Antibody variants against a tRNA-binding protein

The surface this antibody covered on its target, a tRNA-binding protein from the Terrabacteria group, was made of strands, loops and a short stretch of helix. It mixed arginines and acidic residues with prolines, glycines and leucines, so charged groups lay close to nonpolar patches.

The target sequence: MGATSEDFQRLDIRVGKIVEVGELAQARKPSYRLTIDFGPLGRRRSVAAAKTNYGRDDLLNRQVVCVFNLPPRRVAGVLSEVLVLAATEADGTLRLLRPDTEAELGSQIT

The starting antibody variable domains: VH: QVQLVQSGAEVKKPGASVKVSCKAFGYISIKAIMHWVRQAPGQGLEWVGWIYISTGVTRYAQKFQGRVTMTRDTSISTAYMELSRLRSDDTAVYYCARQEYSKGKLTISWGQGTMVTVSS VL: DIQMTQSPSSVSASVGDRVTIACQASQYIDKYINWYQQRPGKAPQLLIYANSKLASGVPSRFSGSGSGTDFTLTINSLQPEDFATYYCQQNFYHPYTFGGGTKLEIK

Structure prediction before any mutation:
């Protein structure tokens, strides 16, 4: 059974910008607490295991690509409302996705 | 354009529950967020919560947490808000409001409102 | 929760006047404020989002300005159909709270 175009369209994938990066003391993987700005859609919180290869300054003001409509998950006491998309390399290293050039915040990925 | 039609007025006693429906007509995107907003007589607007139509994921204002349940049935393009353990200060008009943000434009379509009266 | 304080609570004005309505957020909300018009007996309608972007079909006599915590809705050249109550709402972070409303009465 392959995925359909309708399956893909069910995901609400949006461009956001990281505007806050905080520590997440009790996370099992090295992680940040993120606040991500989606323009007219407002801000959302997330948790991403990106600390191994990103510093705070690398993340602040970076555009990211997020799945906007997944069930929230609670991670180390913090509610993660959106999934930040990344390529996962063989050693578990995450490479965050972003638009090739800056996009309007809240833009849909199609 | 999306048109929203809500269920009719309800009269309830304290302690009962009410379930308001909101049916969408026209262009229907599954990526919409349905907000519920209430307005007590002579008062301003109060946000109750939202539901993502595509997944059923919800978020409620803290004062309604534990008493409100928002659901939807995508096969009939209908969203629902159920409020339990009603009390007299829940008397209000309840609106559904469908939000979409696409191609740089935010649109919000409102239902006509459903009057819920709670009296002993 | 972010509180939205709206003033004045009511205003009377004549056709052709310029009217301003203020809204103050209890914390920084950047430009993520919506404005709504509600005519008597009707549901609200979106006028402005993201502080200054007009919703589809809204006349250009409506405008929004401000940033951070202090915002203004302006109606230039008031028309008879502008008789309504106006609400601000922050769309920055949930819960998405509204201001208390401003009733605009046409003399």

Residues are numbered sequentially along each chain, not by an antibody scheme. Each design carried one mutation and was compared with the parent, meaning the best design up to that point. All structures and all effects on binding were computed rather than measured.

The first design, light-chain F92->W in CDR-L3, left predicted binding essentially unchanged. The phenylalanine had rested against target R43, and the two residues shared a backbone hydrogen bond. Tryptophan kept the packing without that bond, while light-chain Y32 gained contact with target D37. The starting design remained the parent.

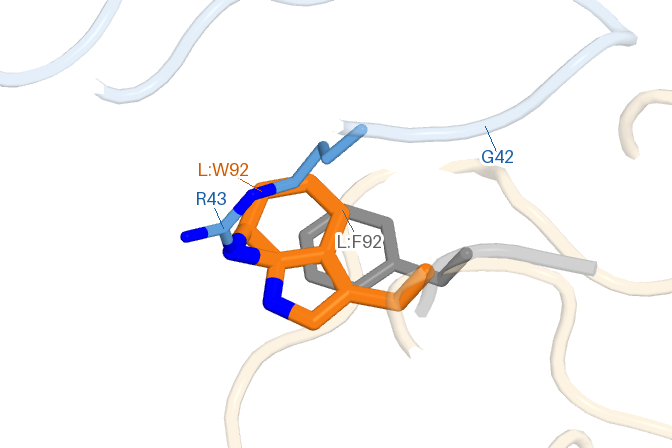
Light-chain F92->W beside target G42 and R43, with the old side chain in gray, the new one in orange and target residues in blue. These views use one predicted model apiece and draw its polar contacts as dashes; the discussion ignores those that don't recur across predictions.

Heavy-chain K31->R, in CDR-H1, came out level in the prediction. Lysine had hydrogen-bonded to the backbone of target L11 and leaned on target D12. Arginine, which has more hydrogen-bond donors, reached the backbones of both target Q9 and L11. Heavy-chain V57 and S102 lost contacts, however, which may have offset the gain, and the mutation was set aside.

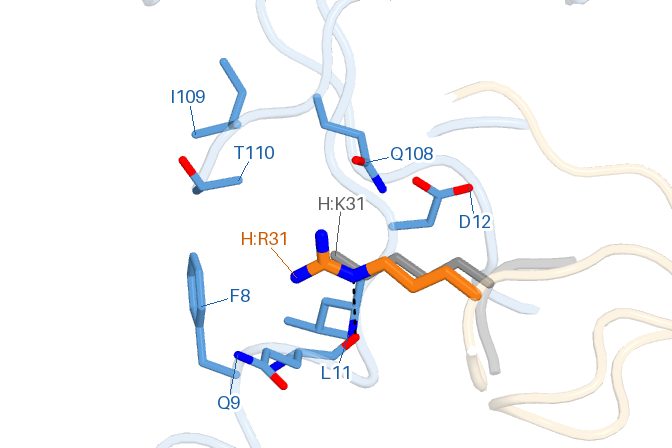
Heavy-chain K31->R with target Q9, L11, D12 and Q108.

With heavy-chain Y101->M, in CDR-H3, predicted binding was reduced. The tyrosine had lain against target P40, L41 and G106, hydrogen-bonding to target E104 through its hydroxyl and to target R14 through its backbone. Methionine preserved the packing partners and the backbone bond but not the link to target E104, and neighboring heavy-chain S102 lost its bond to target Q108. A flexible nonpolar chain seemed only a partial substitute for the ring and its polar tip, so tyrosine stayed.

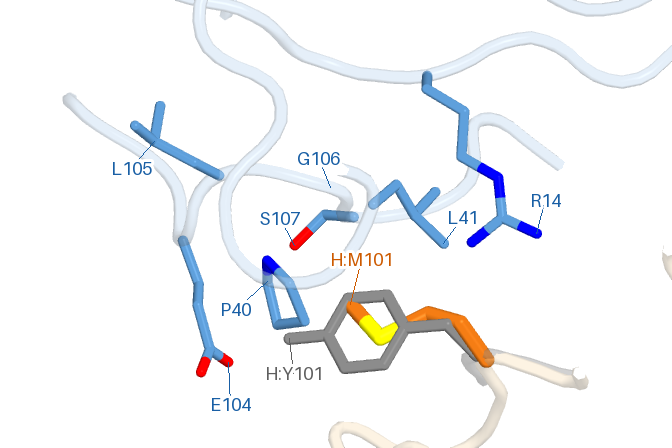
Heavy-chain Y101->M among target R14, P40, L41, E104 and G106.

Light-chain Y93->L, in CDR-L3, made no real difference to predicted binding. Tyrosine had sat against target R43, whereas leucine found no consistent partner. The mutation was not kept, but it suggested that this ring contributed little.

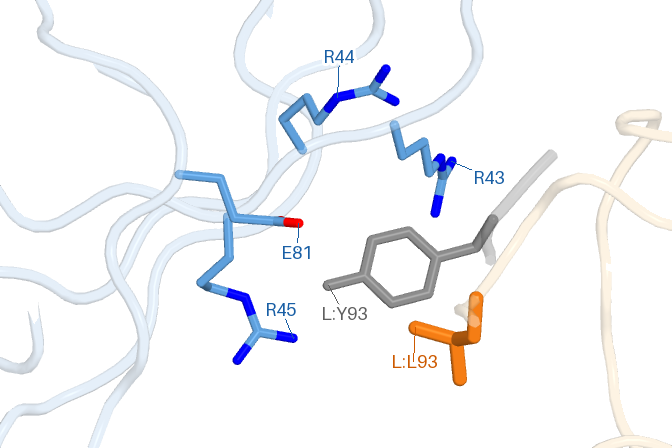
Light-chain Y93->L near target R43, R44, R45 and E81.

The design with light-chain Y32->W, in CDR-L1, roughly tied with the parent in the prediction. Tyrosine had covered target G39 and P40, and the broader tryptophan extended to target D37 as well. Heavy-chain Y52 also picked up a hydrogen bond to target R44. The added contact brought no evident benefit, and the parent stood.

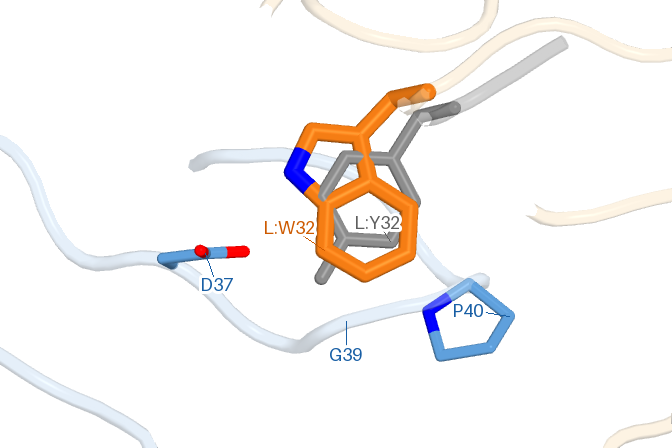
Light-chain Y32->W with target D37, G39 and P40.

Heavy-chain Y101->W came out far behind in the prediction and was dropped. The complex could not be modelled reliably, leaving no new contacts to inspect. Tryptophan is aromatic but bulkier than tyrosine and has no hydroxyl, so it may have fitted poorly among target P40, L41 and G106.

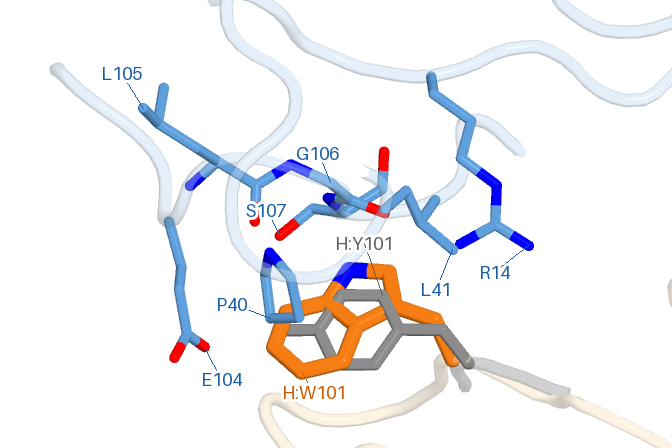
Heavy-chain Y101->W with target R14, P40, L41, E104 and G106.

After heavy-chain K31->F, predicted binding was about the same. Phenylalanine gave up lysine's hydrogen bond to the target L11 backbone and spread across target R10, L11, D12 and Q108, while heavy-chain S102 lost its bond to target Q108. Lysine was retained, though the position apparently accepted either a positive charge or a nonpolar ring.

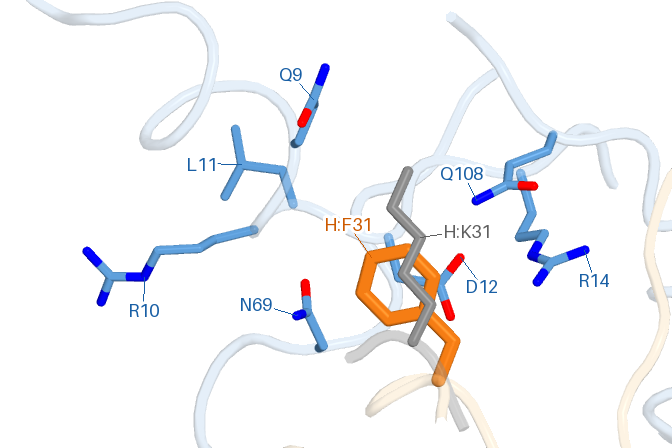
Heavy-chain K31->F beside target R10, L11, D12 and Q108.

Heavy-chain G104->I, in CDR-H3, was neutral in the prediction. Glycine had only grazed target E104. Isoleucine pressed against that glutamate, but the glutamate's hydrogen bond with heavy-chain Y101 disappeared. The exchange may have been an even one, and it was not carried forward.

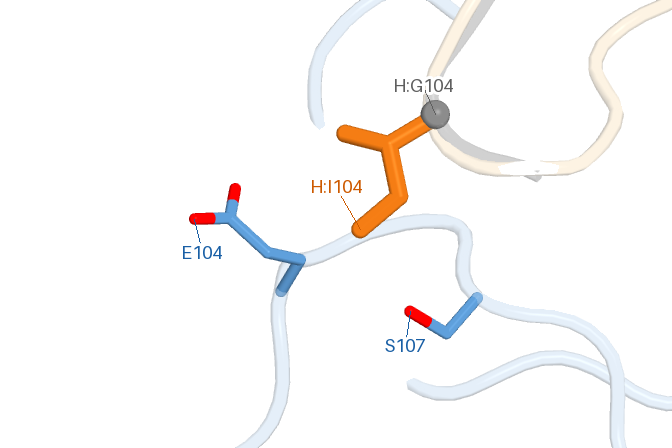
Heavy-chain G104->I next to target E104 and S107.

Heavy-chain Y101->G sharply reduced predicted binding, and no trustworthy bound arrangement emerged. Glycine has no side chain to lay against target P40 and L41 or to reach target E104, and it probably loosened the loop too. The parent was kept.

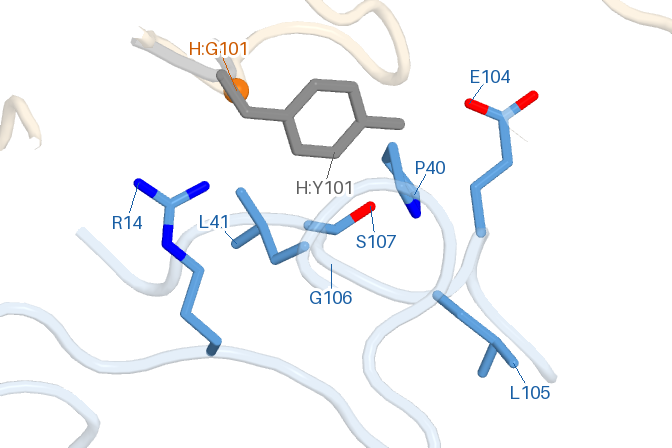
Heavy-chain Y101->G with target R14, P40, L41, E104 and G106.

With heavy-chain Y101->V, the design fell far behind in the prediction and was discarded, its placement on the target too uncertain to interpret. Valine is nonpolar, but short and branched near the backbone. Set beside methionine, tryptophan and glycine, it suggested that the site called for a particular reach and shape, which methionine approximated and tyrosine supplied best.

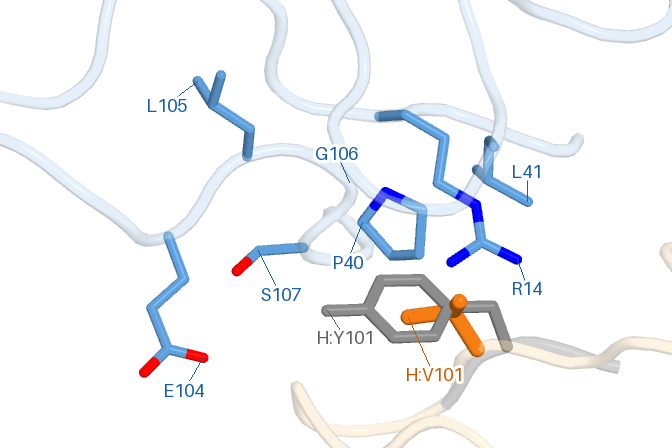
Heavy-chain Y101->V with target R14, P40, L41, E104 and G106.

Heavy-chain Y52->R, in CDR-H2, lowered predicted binding. Like tyrosine, arginine nestled against target F68 and N69, and it added a hydrogen bond to the target F68 backbone. It also brought a positive charge close to target R44. That repulsion plausibly outweighed the new bond, and the mutation was left out.

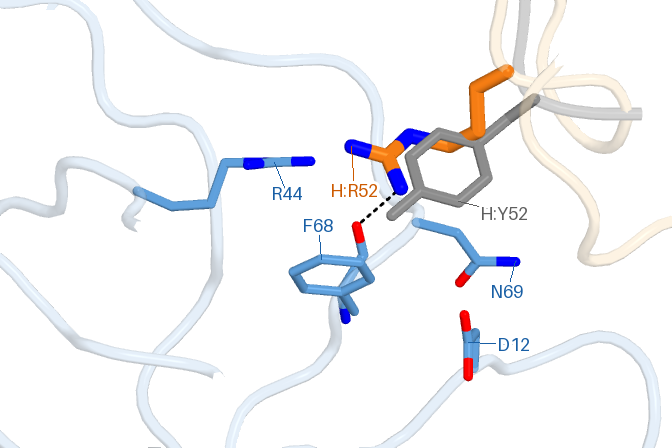
Heavy-chain Y52->R near target D12, R44, F68 and N69.

Light-chain D30->I, in CDR-L1, came out behind the parent in the prediction. Aspartate had been close to the similarly charged target D37, while isoleucine only brushed target R43. Removing a repulsion would ordinarily be expected to help, so the contacts did not explain this result. Aspartate stayed.

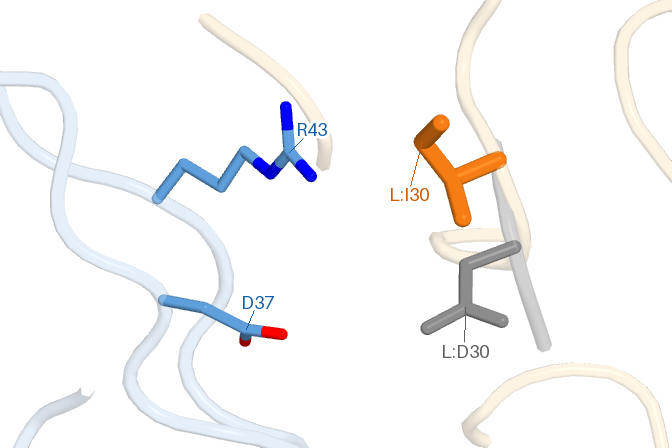
Light-chain D30->I with target D37 and R43.

For heavy-chain G104->H, predicted binding was effectively unchanged. Where glycine had hardly reached target E104, histidine both lay against it and hydrogen-bonded to it, but heavy-chain S102 lost its bond to target Q108. As with isoleucine, building toward this glutamate gave no net advantage, and glycine remained.

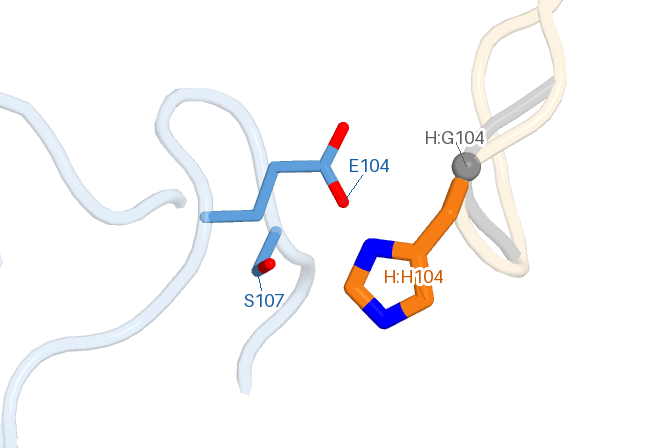
Heavy-chain G104->H next to target E104 and S107.

Light-chain N91->Y, in CDR-L3, greatly improved predicted binding. Asparagine had donated a hydrogen bond to the backbone of target P40. Tyrosine instead settled against target P40 and G42. A proline ring and the exposed backbone of a glycine make a good seat for an aromatic side chain, which probably explained much of the gain.

The surroundings shifted as well. Heavy-chain L106 closed onto target P40, heavy-chain Y52 bonded to target R44, and light-chain D30 no longer crowded target D37. Light-chain Y32 left target G39 and bonded to target D37, although that bond had also appeared in designs that gained nothing. This design became the parent.

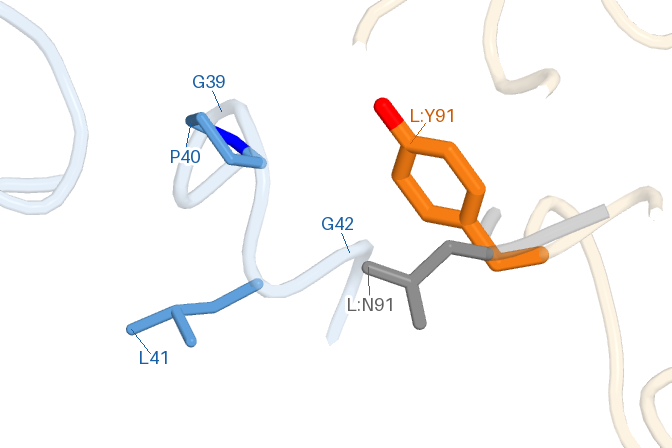
Light-chain N91->Y beside target G39, P40, L41 and G42.

On that background, heavy-chain Y52->F came out ahead in the prediction. Removing the hydroxyl cost hydrogen bonds to target R44 and the target F68 backbone, but the ring stayed against target F68 and N69. Light-chain Y96 took over bonding to target R44, heavy-chain V57 met target L70, and light-chain K53 lost its salt bridge to target E104. Taken with the arginine variant, this suggested that the position was best served by uncharged packing, with the polar contact left to another residue. The mutation joined the parent.

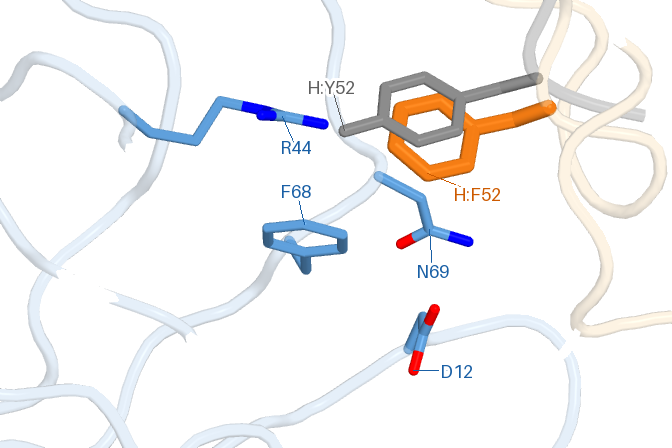
Heavy-chain Y52->F near target D12, R44, F68 and N69.

Light-chain Y32->F left predicted binding about where it was. Phenylalanine could not hydrogen-bond to target D37, yet it still lay against target D37 and R43 and added target G42. The hydroxyl looked dispensable, but with nothing gained the parent kept tyrosine.

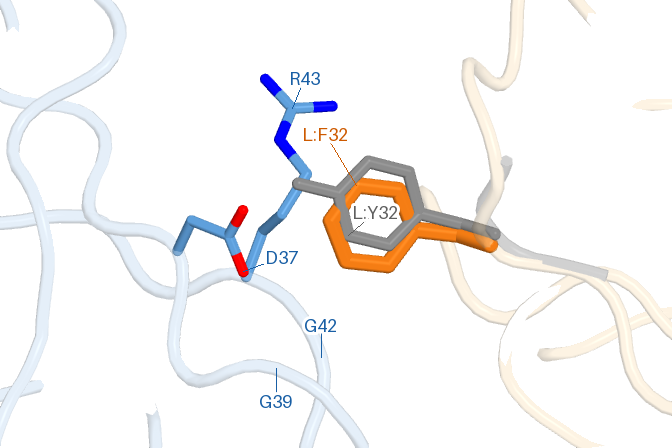
Light-chain Y32->F with target D37, G39, G42 and R43.

With light-chain Y93->D, predicted binding was improved. In the current parent, the tyrosine had made only glancing contact with target E20, R43 and R45. Aspartate formed a salt bridge with target R45, and the backbone of adjacent light-chain F92 gained a hydrogen bond to target R43. Since leucine had been neutral here, albeit on an earlier parent, the benefit probably came from the negative charge more than from removing the ring. This design took over as parent.

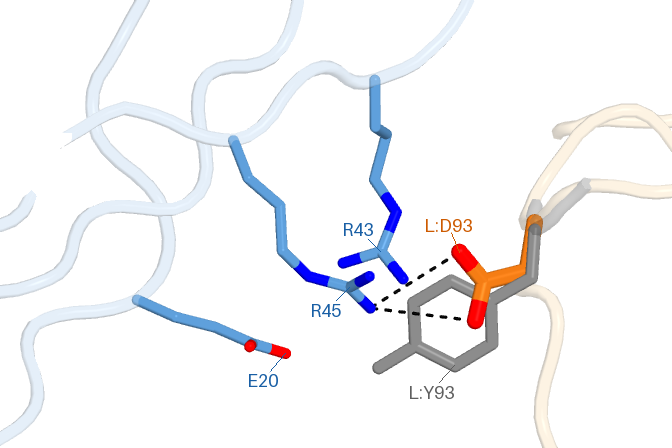
Light-chain Y93->D near target E20, R43 and R45.

Heavy-chain Q99->M, in CDR-H3, came out even in the prediction and was not adopted. Glutamine had skimmed target P40 and L41, and methionine skimmed only the leucine. Neither appeared to engage the target enough for its polarity to matter.

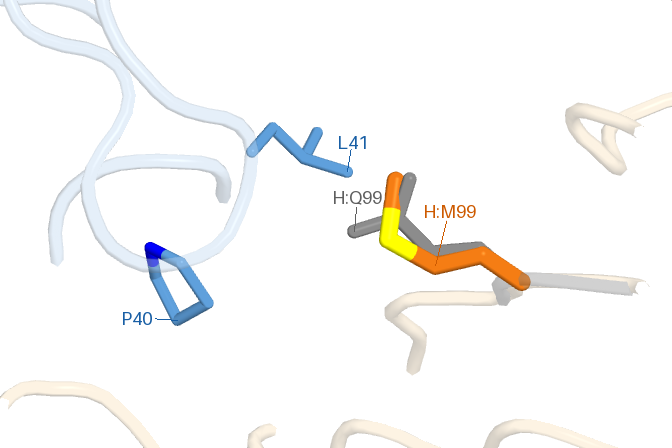
Heavy-chain Q99->M with target P40 and L41.

The best design overall combined light-chain N91->Y, heavy-chain Y52->F and light-chain Y93->D. It came out far ahead of the start in the prediction, and its interface was modelled with confidence.

Its sequence: VH: QVQLVQSGAEVKKPGASVKVSCKAFGYISIKAIMHWVRQAPGQGLEWVGWIFISTGVTRYAQKFQGRVTMTRDTSISTAYMELSRLRSDDTAVYYCARQEYSKGKLTISWGQGTMVTVSS VL: DIQMTQSPSSVSASVGDRVTIACQASQYIDKYINWYQQRPGKAPQLLIYANSKLASGVPSRFSGSGSGTDFTLTINSLQPEDFATYYCQQYFDHPYTFGGGTKLEIK

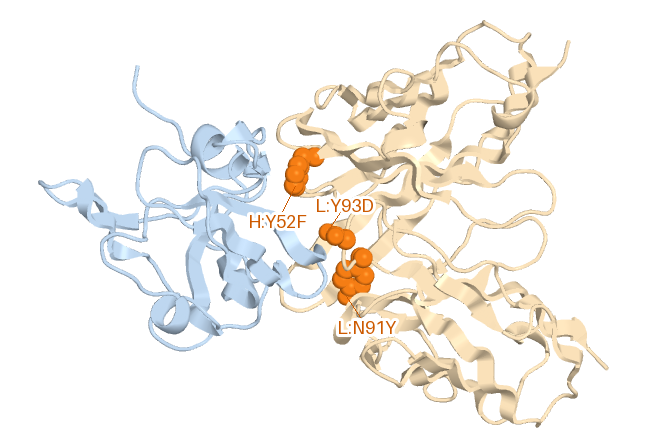
The whole final complex, with the target in pale blue, the antibody in pale orange and the side chains that differ from the start as orange spheres.

Against this target, the predictions favored aromatic rings gathered around target P40. Heavy-chain 101 was the most demanding position tested, and tyrosine there covered target P40, L41 and G106 while reaching target E104. Tyrosine at light-chain 91, over target P40 and G42, gave the largest predicted gain. Beyond that core, the predictions favored phenylalanine at heavy-chain 52 against target F68 and N69, and an acidic side chain at light-chain 93 facing target R45.

Light-chain 32 and 92 tolerated the other aromatic rings tried, and heavy-chain 31, 99 and 104 accepted their substitutions without benefit, even where contacts were added. The changes to avoid, by these predictions, were shrinking, enlarging or removing the ring of heavy-chain Y101, putting a positive charge at heavy-chain 52 beside target R44, and replacing light-chain D30 with isoleucine.